Researcher: The target is a DUF385 domain-containing protein from Pseudonocardiaceae, possibly just one domain of it, and the design is an 89-residue minibinder.

Target sequence: MTVTITRRIPPQRLIDAINPVVRGLAGSRLHGLVDDQVLILHVTGRRTGRRYDIPVGFADLGDELLVVTQHRWRTNLRGGSDVTVTHHGRTTPMTAVVTEEPAAVAATLARAVERIGRAQAQRRFGLTLPDGYGPEDLEAAVREYALATITLRTP

Starting binder: SDALIKAVVKFILGRIKIYERRLKRGLISSSEISDDLERAVERFAKRHGLSDGQEQDIDNVARAAIALHFSRKPGSSASEAFDFVDPDD

Co-folded model of the target and the binder:
């Protein structure tokens, strides 16, 4: 029997409303104290040179960190890129590799689910993984939502 | 709706201010913030009659906004953009 894997992300109208407000905040002397489940990726737009601070969910796969995105900002990281990452107030360089081929993305997601468990994968990546899903269901979701993975490693 | 979005923005800003103040005063530890936020989002969602999906959306955006605020030092120059942006940039 075929089941459907779905993905949920916050609506763009909400993100567009909060962005300018958060951009205006002055920061905190208590930086580095909040939430193990979110990284800040500091991405430079390759056409304009604009810098973006992108909060993303992630999974720790041991020798790399995994981010899943369906957003086009990932194009700034194609071809293997050094990025700056902030986690727990520490800002460090990491090497980013974008994978977009659907079977490869699905294989990486499957490995992540095995490593962190279904419940954590659902929370970290906004996925709904019904009982009995298989590899074909993951690949179908990757194609449906145009998912890419970004792996982050220390240089 | 526009009214709900404005209420969510106000809620998130309020949580940031609350955590900034309470951390400074020792009234909450950093390890307690994630659970406290989860409960605050749940209460907000109930007050506004929101679906589970809407509650999840607000939780995700709130966590992202809090993470961004607490990742920056005071007086740091803001980057040119903060977003889940989808441009060809």
């Amino acid at each position: 029997m075929t089941v459907t894997i779905t993905r949920r992300i916050p609506p763009q109208r909400l993100i567009d409303a909060i962005n300018p407000v958060v951009r205006g905040l002055a920061g905190s002397r208590l930086h580095g104290l909040v939430d193990d489940q979110v990284l800040i990726l500091h991405v430079t737009g390759r056409r304009t040179g604009r810098r973006y601070d992108i909060p993303v969910g992630f999974a720790d796969l041991g020798d790399e960190l995994l981010v899943v995105t369906q957003h086009r900002w990932r194009t700034n990281l194609r071809g293997g890129s050094d990025v700056t990452v902030t986690h727990h107030g520490r800002t460090t360089p990491m090497t980013a590799v974008v994978t977009e081929e659907p079977a490869a993305v699905a294989a990486t997601l499957a490995r992540a689910v095995e490593r962190i468990g279904r419940a954590q994968a659902q929370r970290r990546f906004g996925l709904t993984l019904p009982d009995g899903y298989g590899p074909e269901d993951l690949e179908a979701a990757v194609r449906e939502y145009a998912l890419a993975t970004i792996t982050l490693r220390t240089p | 709706s526009d009214a709900l979005i404005k209420a969510v923005v106000k809620f998130i800003l309020g949580r940031i201010k609350i955590y900034e103040r309470r951390l400074k005063r020792g009234l909450i530890s950093s390890s307690e913030i994630s659970d406290d936020l989860e409960r605050a989002v749940e209460r907000f969602a109930k007050r506004h009659g929101l679906s589970d999906g809407q509650e999840q959306d607000i939780d995700n955006v709130a966590r992202a906004a809090i993470a961004l605020h607490f990742s920056r030092k005071p007086g740091s120059s803001a980057s040119e953009a903060f977003d889940f942006v989808d441009p060809d940039d």

Where do they meet?

Modeller: The site spans a largely hydrophobic helix face near the target's N-terminus, neighbouring strands and arginine-rich loops. The binder covers it mainly with its first and third helices and a long C-terminal tail. Every structure and outcome here is computed, not measured. Each variant is compared with the parent sequence, the best design so far.

Researcher: Take valine in place of binder Leu13, alanine in place of Ile66, lysine in place of Glu80 and glutamate in place of Phe84. What happens to the interaction?

Modeller: Leu13, in the first helix, touches target Val21 and Leu25, while Ile66 has no steady partner. In the tail, Glu80 meets target Arg50 and Phe84 meets target Ile15. The predicted interaction holds, and the parent stays. Val13 keeps only target Val21, Lys80 nears the like-charged target Arg23, and Glu84 has no steady contact, suggesting some tolerance at these positions.

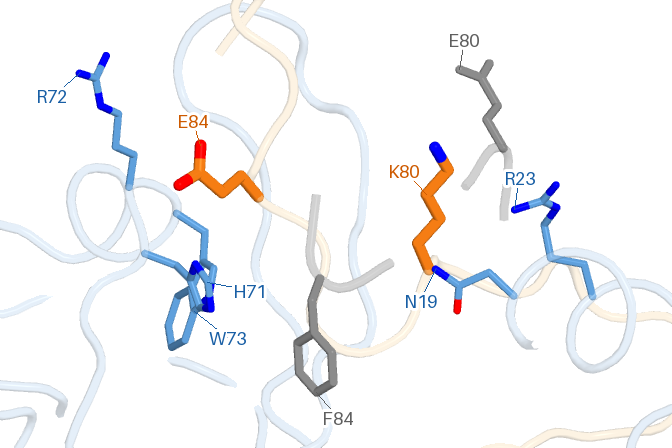
Lysine in place of Glu80 and glutamate in place of Phe84, with old side chains gray, new ones orange and target residues, including Arg23 and His71, blue. In every panel, a dashed line is a polar contact in that particular model; a bond that most other predictions lack is treated as absent in the text.

Researcher: Does recognition improve with leucine in place of Glu20, threonine in place of Phe70, glutamine in place of Ser71 and lysine in place of Pro74?

Modeller: Glu20 hydrogen-bonds to target Ser28, Phe70 and Pro74 rest against the same loop, and Ser71 grazes it. Predicted recognition worsens greatly. Leu20 and Thr70 find target Leu30 and Leu33 respectively, but binder Arg72 loses its hydrogen bonds to target Val22 and Ser28. Together, the mutations probably unsettle the fit around this loop.

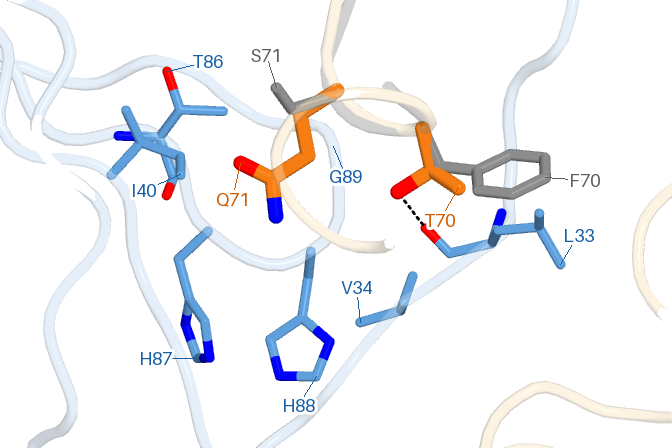
Threonine in place of Phe70 and glutamine in place of Ser71, with target Leu33 and Thr86.

Researcher: Does the binder stick better with arginine in place of Leu68, leucine in place of Phe70, lysine in place of Pro74 and tyrosine in place of Asp86?

Modeller: Leu68, in the third helix, nestles among target Val22, Ile40, Asp53 and Pro55. Phe70 and Pro74 meet the target's Ser28 loop, and Asp86 touches target His71 and Arg72. Predicted binding is far worse, with no reliable placement. Putting a charge in Leu68's mostly hydrophobic surroundings is one possible cause.

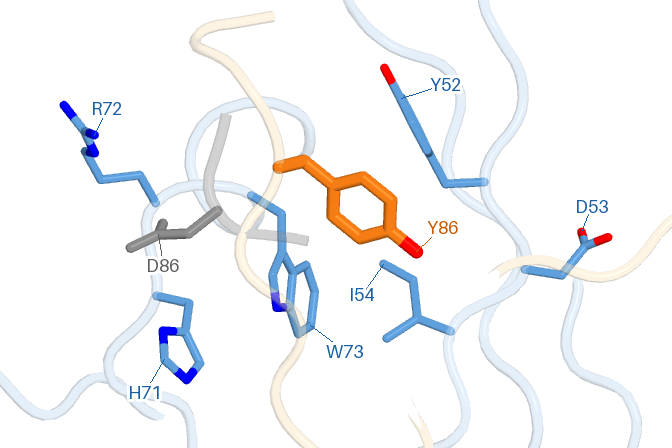
Tyrosine in place of Asp86, with target His71, Arg72 and Trp73.

Researcher: Does it hold on more tightly with isoleucine in place of Leu23, phenylalanine in place of Asp57, glycine in place of Lys73 and valine in place of Phe82?

Modeller: Leu23 touches target Leu30 and Leu33, Asp57 forms a salt bridge with target Arg8, Lys73 meets target His31, and Phe82 covers target Asn19, Val22 and Pro55. The modelled grip loosens sharply, leaving new contacts uncertain. Removing the salt bridge and shrinking two contacting side chains may both contribute.

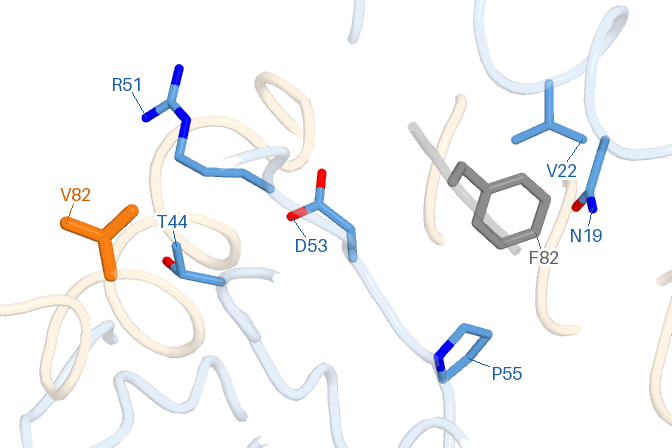
Valine in place of Phe82, with target Asn19, Val22 and Pro55, overlaid on the parent's pose.

Researcher: Say what valine in place of Ile33 and arginine in place of Leu68 do to the interaction.

Modeller: Ile33, in the second helix, has no steady contact, whereas Leu68 touches both the target's helix and its strands. The predicted interaction loosens greatly, and no dependable pose emerges. Arg68 is the likelier culprit, since a mostly nonpolar patch poorly compensates for stripping water from its charge, though it never appears alone.

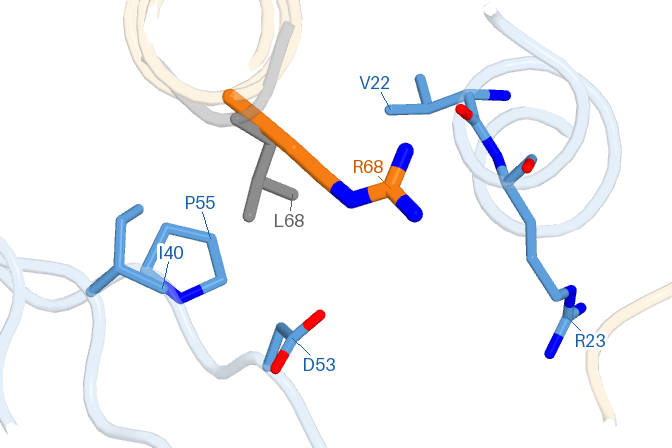
Arginine in place of Leu68, with target Val22, Ile40 and Pro55, overlaid on the parent's pose.

Researcher: Is recognition improved by glutamine in place of Gly53, threonine in place of Ala65, tyrosine in place of Ala67 and arginine in place of Phe70?

Modeller: Along the third helix, Gly53's backbone hydrogen-bonds to target Arg8, Ala65 brushes target Val22, Ala67 meets target Val38, and Phe70 lies against target Ser28 and Leu30. Computed recognition is much poorer, and the pose is too uncertain to read. Enlarging three small residues may crowd this face.

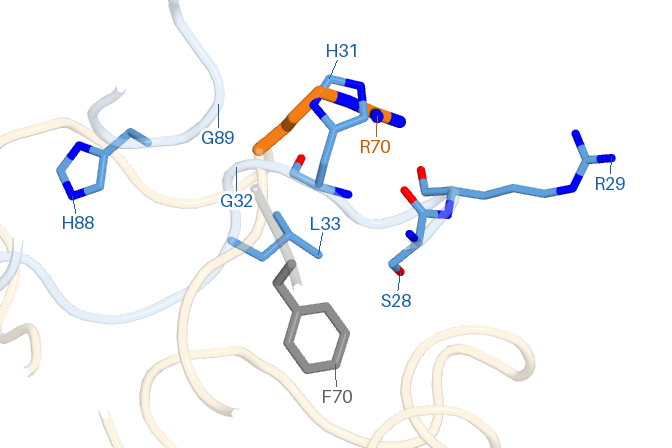
Arginine in place of Phe70, with target Ser28 and Gly32, overlaid on the parent's pose.

Researcher: Does it stick better with alanine in place of Leu13, threonine in place of Asp83, serine in place of Phe84 and glutamate in place of Val85?

Modeller: Leu13 and Phe84 contact the target's hydrophobic helix, while Asp83 and Val85 only skim the surface. Predicted binding stays roughly level, so the parent remains. Ala13 and Ser84 make little contact, but Thr83 settles against target Ile54 and Trp73, perhaps offsetting the losses.

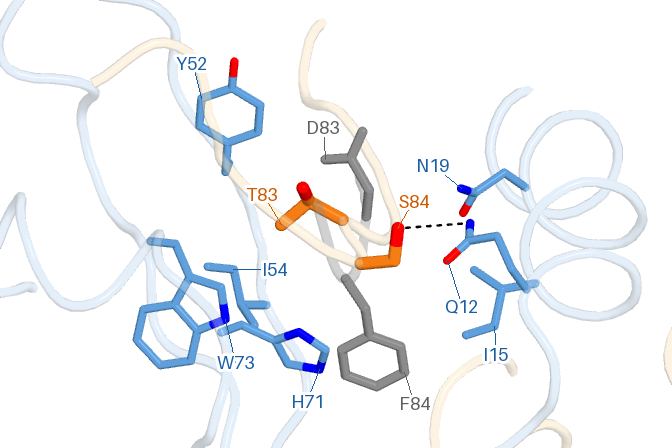
Threonine in place of Asp83 and serine in place of Phe84, with target Ile15, Ile54 and Trp73.

Researcher: Is the grip tighter with methionine in place of Ala64 and alanine in place of Glu80?

Modeller: Ala64 touches target Pro55, and Glu80 touches target Arg50. The expected grip is similar, and the parent is unchanged. Met64 also reaches target Val56, and Ala80's backbone bonds to target Arg23. Binder Ser79 loses its hydrogen bond to target Asp53, however, so gains and losses may cancel.

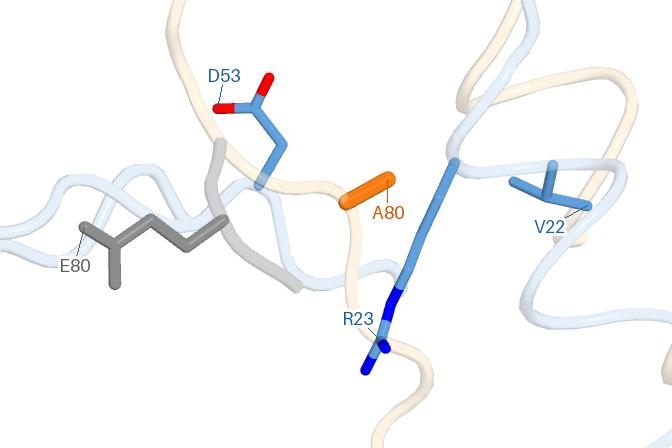
Alanine in place of Glu80, with target Val22, Arg23 and Asp53.

Researcher: What do methionine in place of Arg72 and leucine in place of Phe82 do to the interaction?

Modeller: Binder Arg72 forms a salt bridge with target Asp53 and hydrogen-bonds to the target backbone at Val22 and Ser28. Phe82 covers target Asn19, Val22 and Pro55. The predicted interaction loosens. Met72 makes only glancing contacts, while Leu82 meets target Ile15 and Pro55. Methionine cannot replace arginine's charged links, which plausibly contributes.

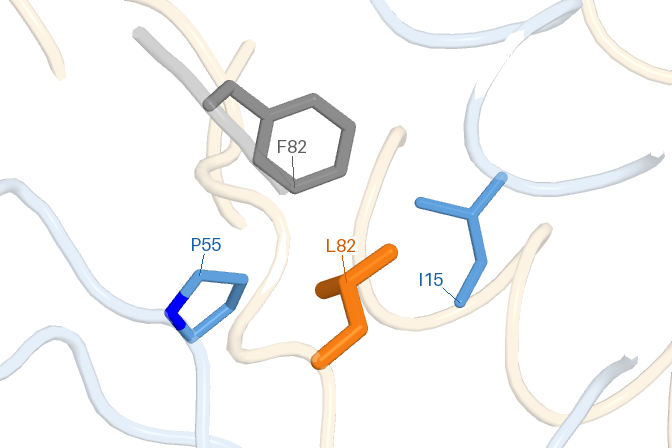
Leucine in place of Phe82, with target Ile15 and Pro55.

Researcher: Do tyrosine in place of Glu20 and arginine in place of Phe84 improve recognition?

Modeller: Glu20 bonds to target Ser28, and Phe84 rests on target Ile15. Modelled recognition worsens. Tyr20 takes up contact with target Leu30 as binder Phe70 loses it, and Arg84 scarcely reaches target Gln12. Other variants lose Phe84 without apparent cost, so the tyrosine or the added positive charge may be responsible.

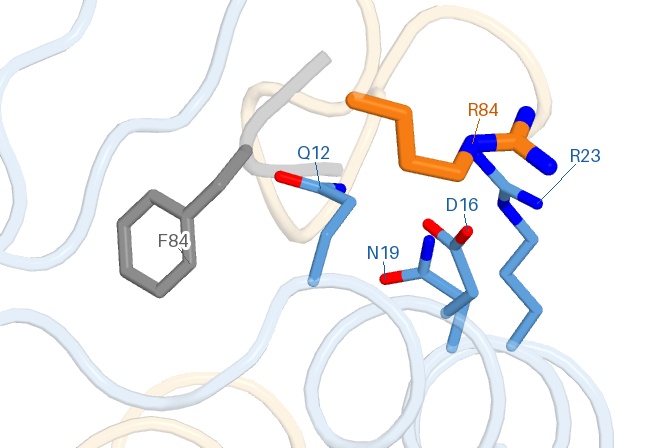
Arginine in place of Phe84, with target Gln12 and Asp16.

Researcher: Does it stick better with methionine in place of both Val9 and Val61, leucine in place of Gln54 and phenylalanine in place of Ile66?

Modeller: Val9 touches target Ala17 and Ile18, and Val61 touches target Pro10, Leu14 and Ile18. Gln54 and Ile66 make little or no contact. Predicted binding is worse. Met9 adds target Val21, Met61 adds target Ile15, and Leu54 reaches target Pro11, while Phe66 has no steady partner. These contacts do not explain the decline.

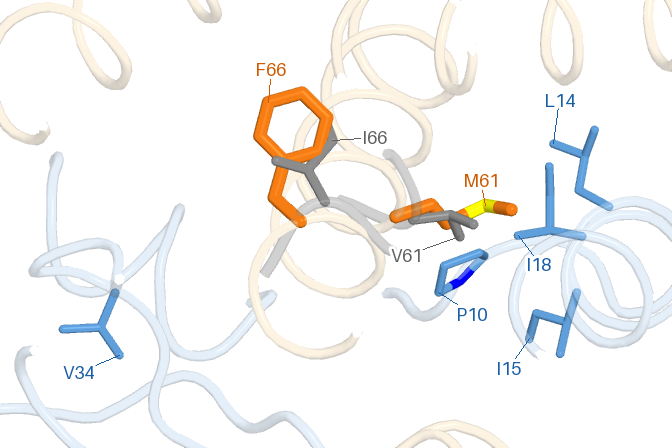
Methionine in place of Val61 and phenylalanine in place of Ile66, with target Pro10, Leu14 and Ile18.

Researcher: Does it hold more tightly with methionine in place of Ala64, lysine in place of Ser79, alanine in place of Glu80 and glutamate in place of Asp83?

Modeller: Ala64 and Glu80 touch target Pro55 and Arg50 respectively, Ser79 bonds to target Asp53, and Asp83 grazes target Ile54. The predicted grip tightens, and this becomes the parent sequence. Lys79 pairs its backbone with those of target Arg51 and Asp53, despite the like charge of target Arg50 nearby. Glu83 lies against target Ile54 and Val56 and hydrogen-bonds to target Thr69 and Trp73. Met64 and Ala80 are neutral as a pair, so the gain probably needs Lys79, Glu83 or both.

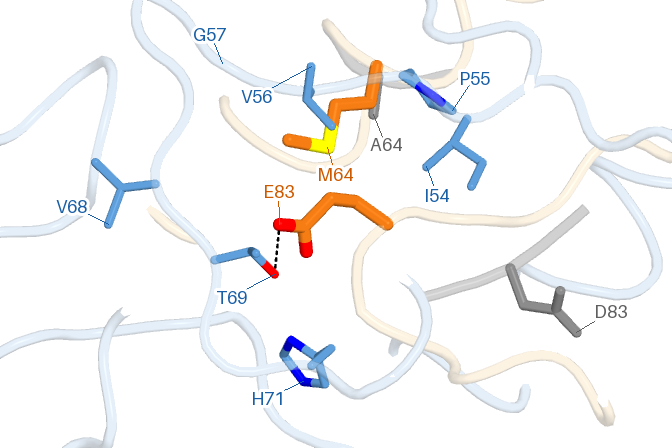
Glutamate in place of Asp83 and methionine in place of Ala64, with target Ile54, Pro55, Val56 and Thr69.

Researcher: Say what glutamine in place of Gly53 and methionine in place of Phe84 do to the interaction.

Modeller: Gly53's backbone bonds to target Arg8, and Phe84 now touches target Ile9, Pro10, Ile15 and His71. The computed interaction loosens. Gln53 loses that bond, Met84 shifts to target Tyr52, and binder Glu83 trades its bonds to target Thr69 and Trp73 for one to target His71. Either mutation could be responsible.

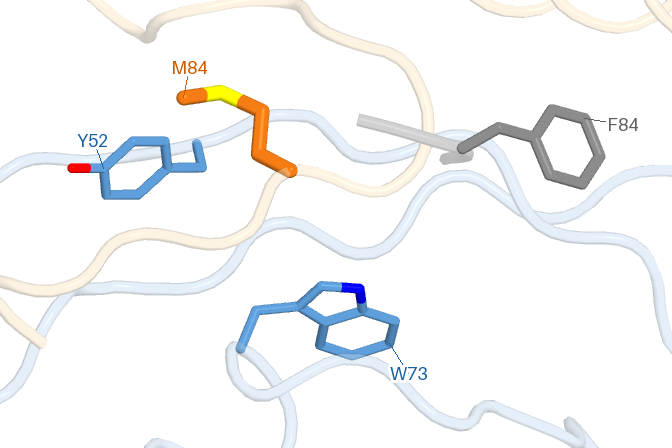
Methionine in place of Phe84, with target Tyr52 and Trp73.

Researcher: Do isoleucine in place of Phe82 and glutamate in place of Val85 improve recognition?

Modeller: Both old residues touch target Ile15, and Phe82 also meets target Val22. Predicted recognition improves, and both mutations join the parent sequence. Ile82 rests on target Pro55 with its backbone bonded to target Asn19, while Glu85 hydrogen-bonds to target His71. The pair may seat the tail better, though neither can be credited alone.

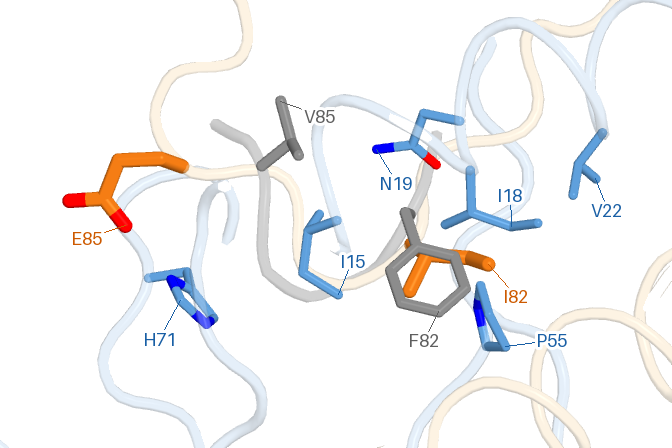
Isoleucine in place of Phe82 and glutamate in place of Val85, with target Asn19, Pro55 and His71.

Researcher: Does it stick better with glutamine in place of Pro74 and tryptophan in place of Gly75?

Modeller: Pro74 lies against target Gly27 and Ser28, and Gly75 brushes target Ala26. Predicted binding worsens. Gln74 bonds to the target backbone at Gly89 and Arg90, and Trp75 covers target His42, Asp53 and Thr86. Binder Leu68 and Arg72 both lose target Asp53, suggesting that the new contacts displace more useful ones.

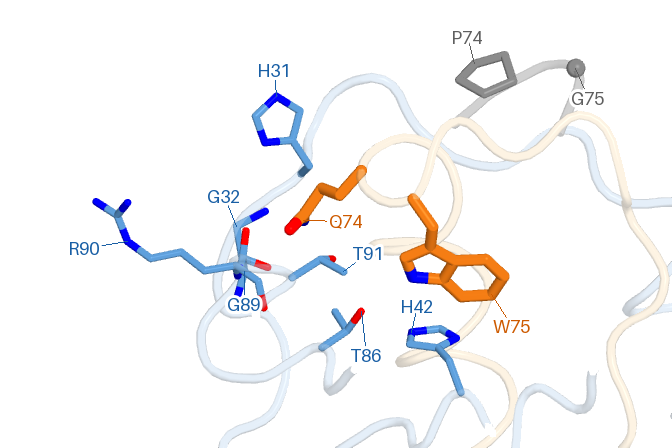
Glutamine in place of Pro74 and tryptophan in place of Gly75, with target His42, Thr86 and Gly89.

Researcher: Which design is best overall?

Modeller: The one carrying Met64, Lys79, Ala80, Ile82, Glu83 and Glu85. Its predicted binding is far better than the starting binder's, and its interface is confidently modelled.

Final binder: SDALIKAVVKFILGRIKIYERRLKRGLISSSEISDDLERAVERFAKRHGLSDGQEQDIDNVARMAIALHFSRKPGSSAKAAIEFEDPDD

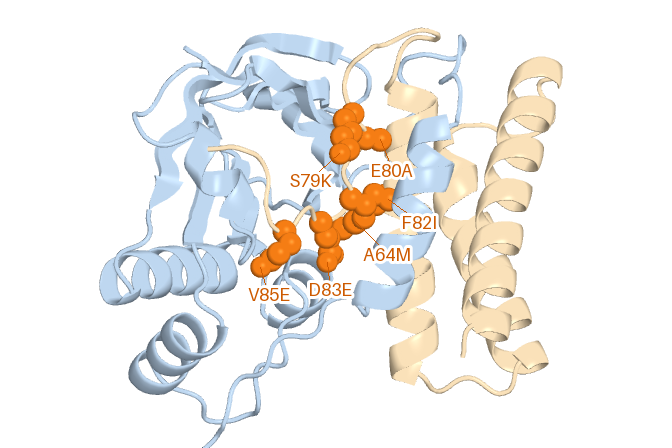
The final complex, with the target pale blue, the binder pale orange and mutated side chains as orange spheres.

Researcher: What does this target want from a binder?

Modeller: The predictions favor aliphatic side chains at binder Val9, Val61 and Leu68, facing the target's hydrophobic helix and adjoining strands. Around them, they favor salt bridges from binder Asp57 to target Arg8 and from binder Arg72 to target Asp53, with binder Phe70 and Pro74 against the target's Ser28 loop. In the tail, they favor backbone pairing along target Arg51 to Asp53, isoleucine at 82, and glutamates at 83 and 85 near target His71.

They disfavor variants that put arginine at binder position 68, remove those salt bridges, replace Glu20, or add bulk at Gly53 or Gly75. Because the mutations come in groups, each positional preference remains an inference.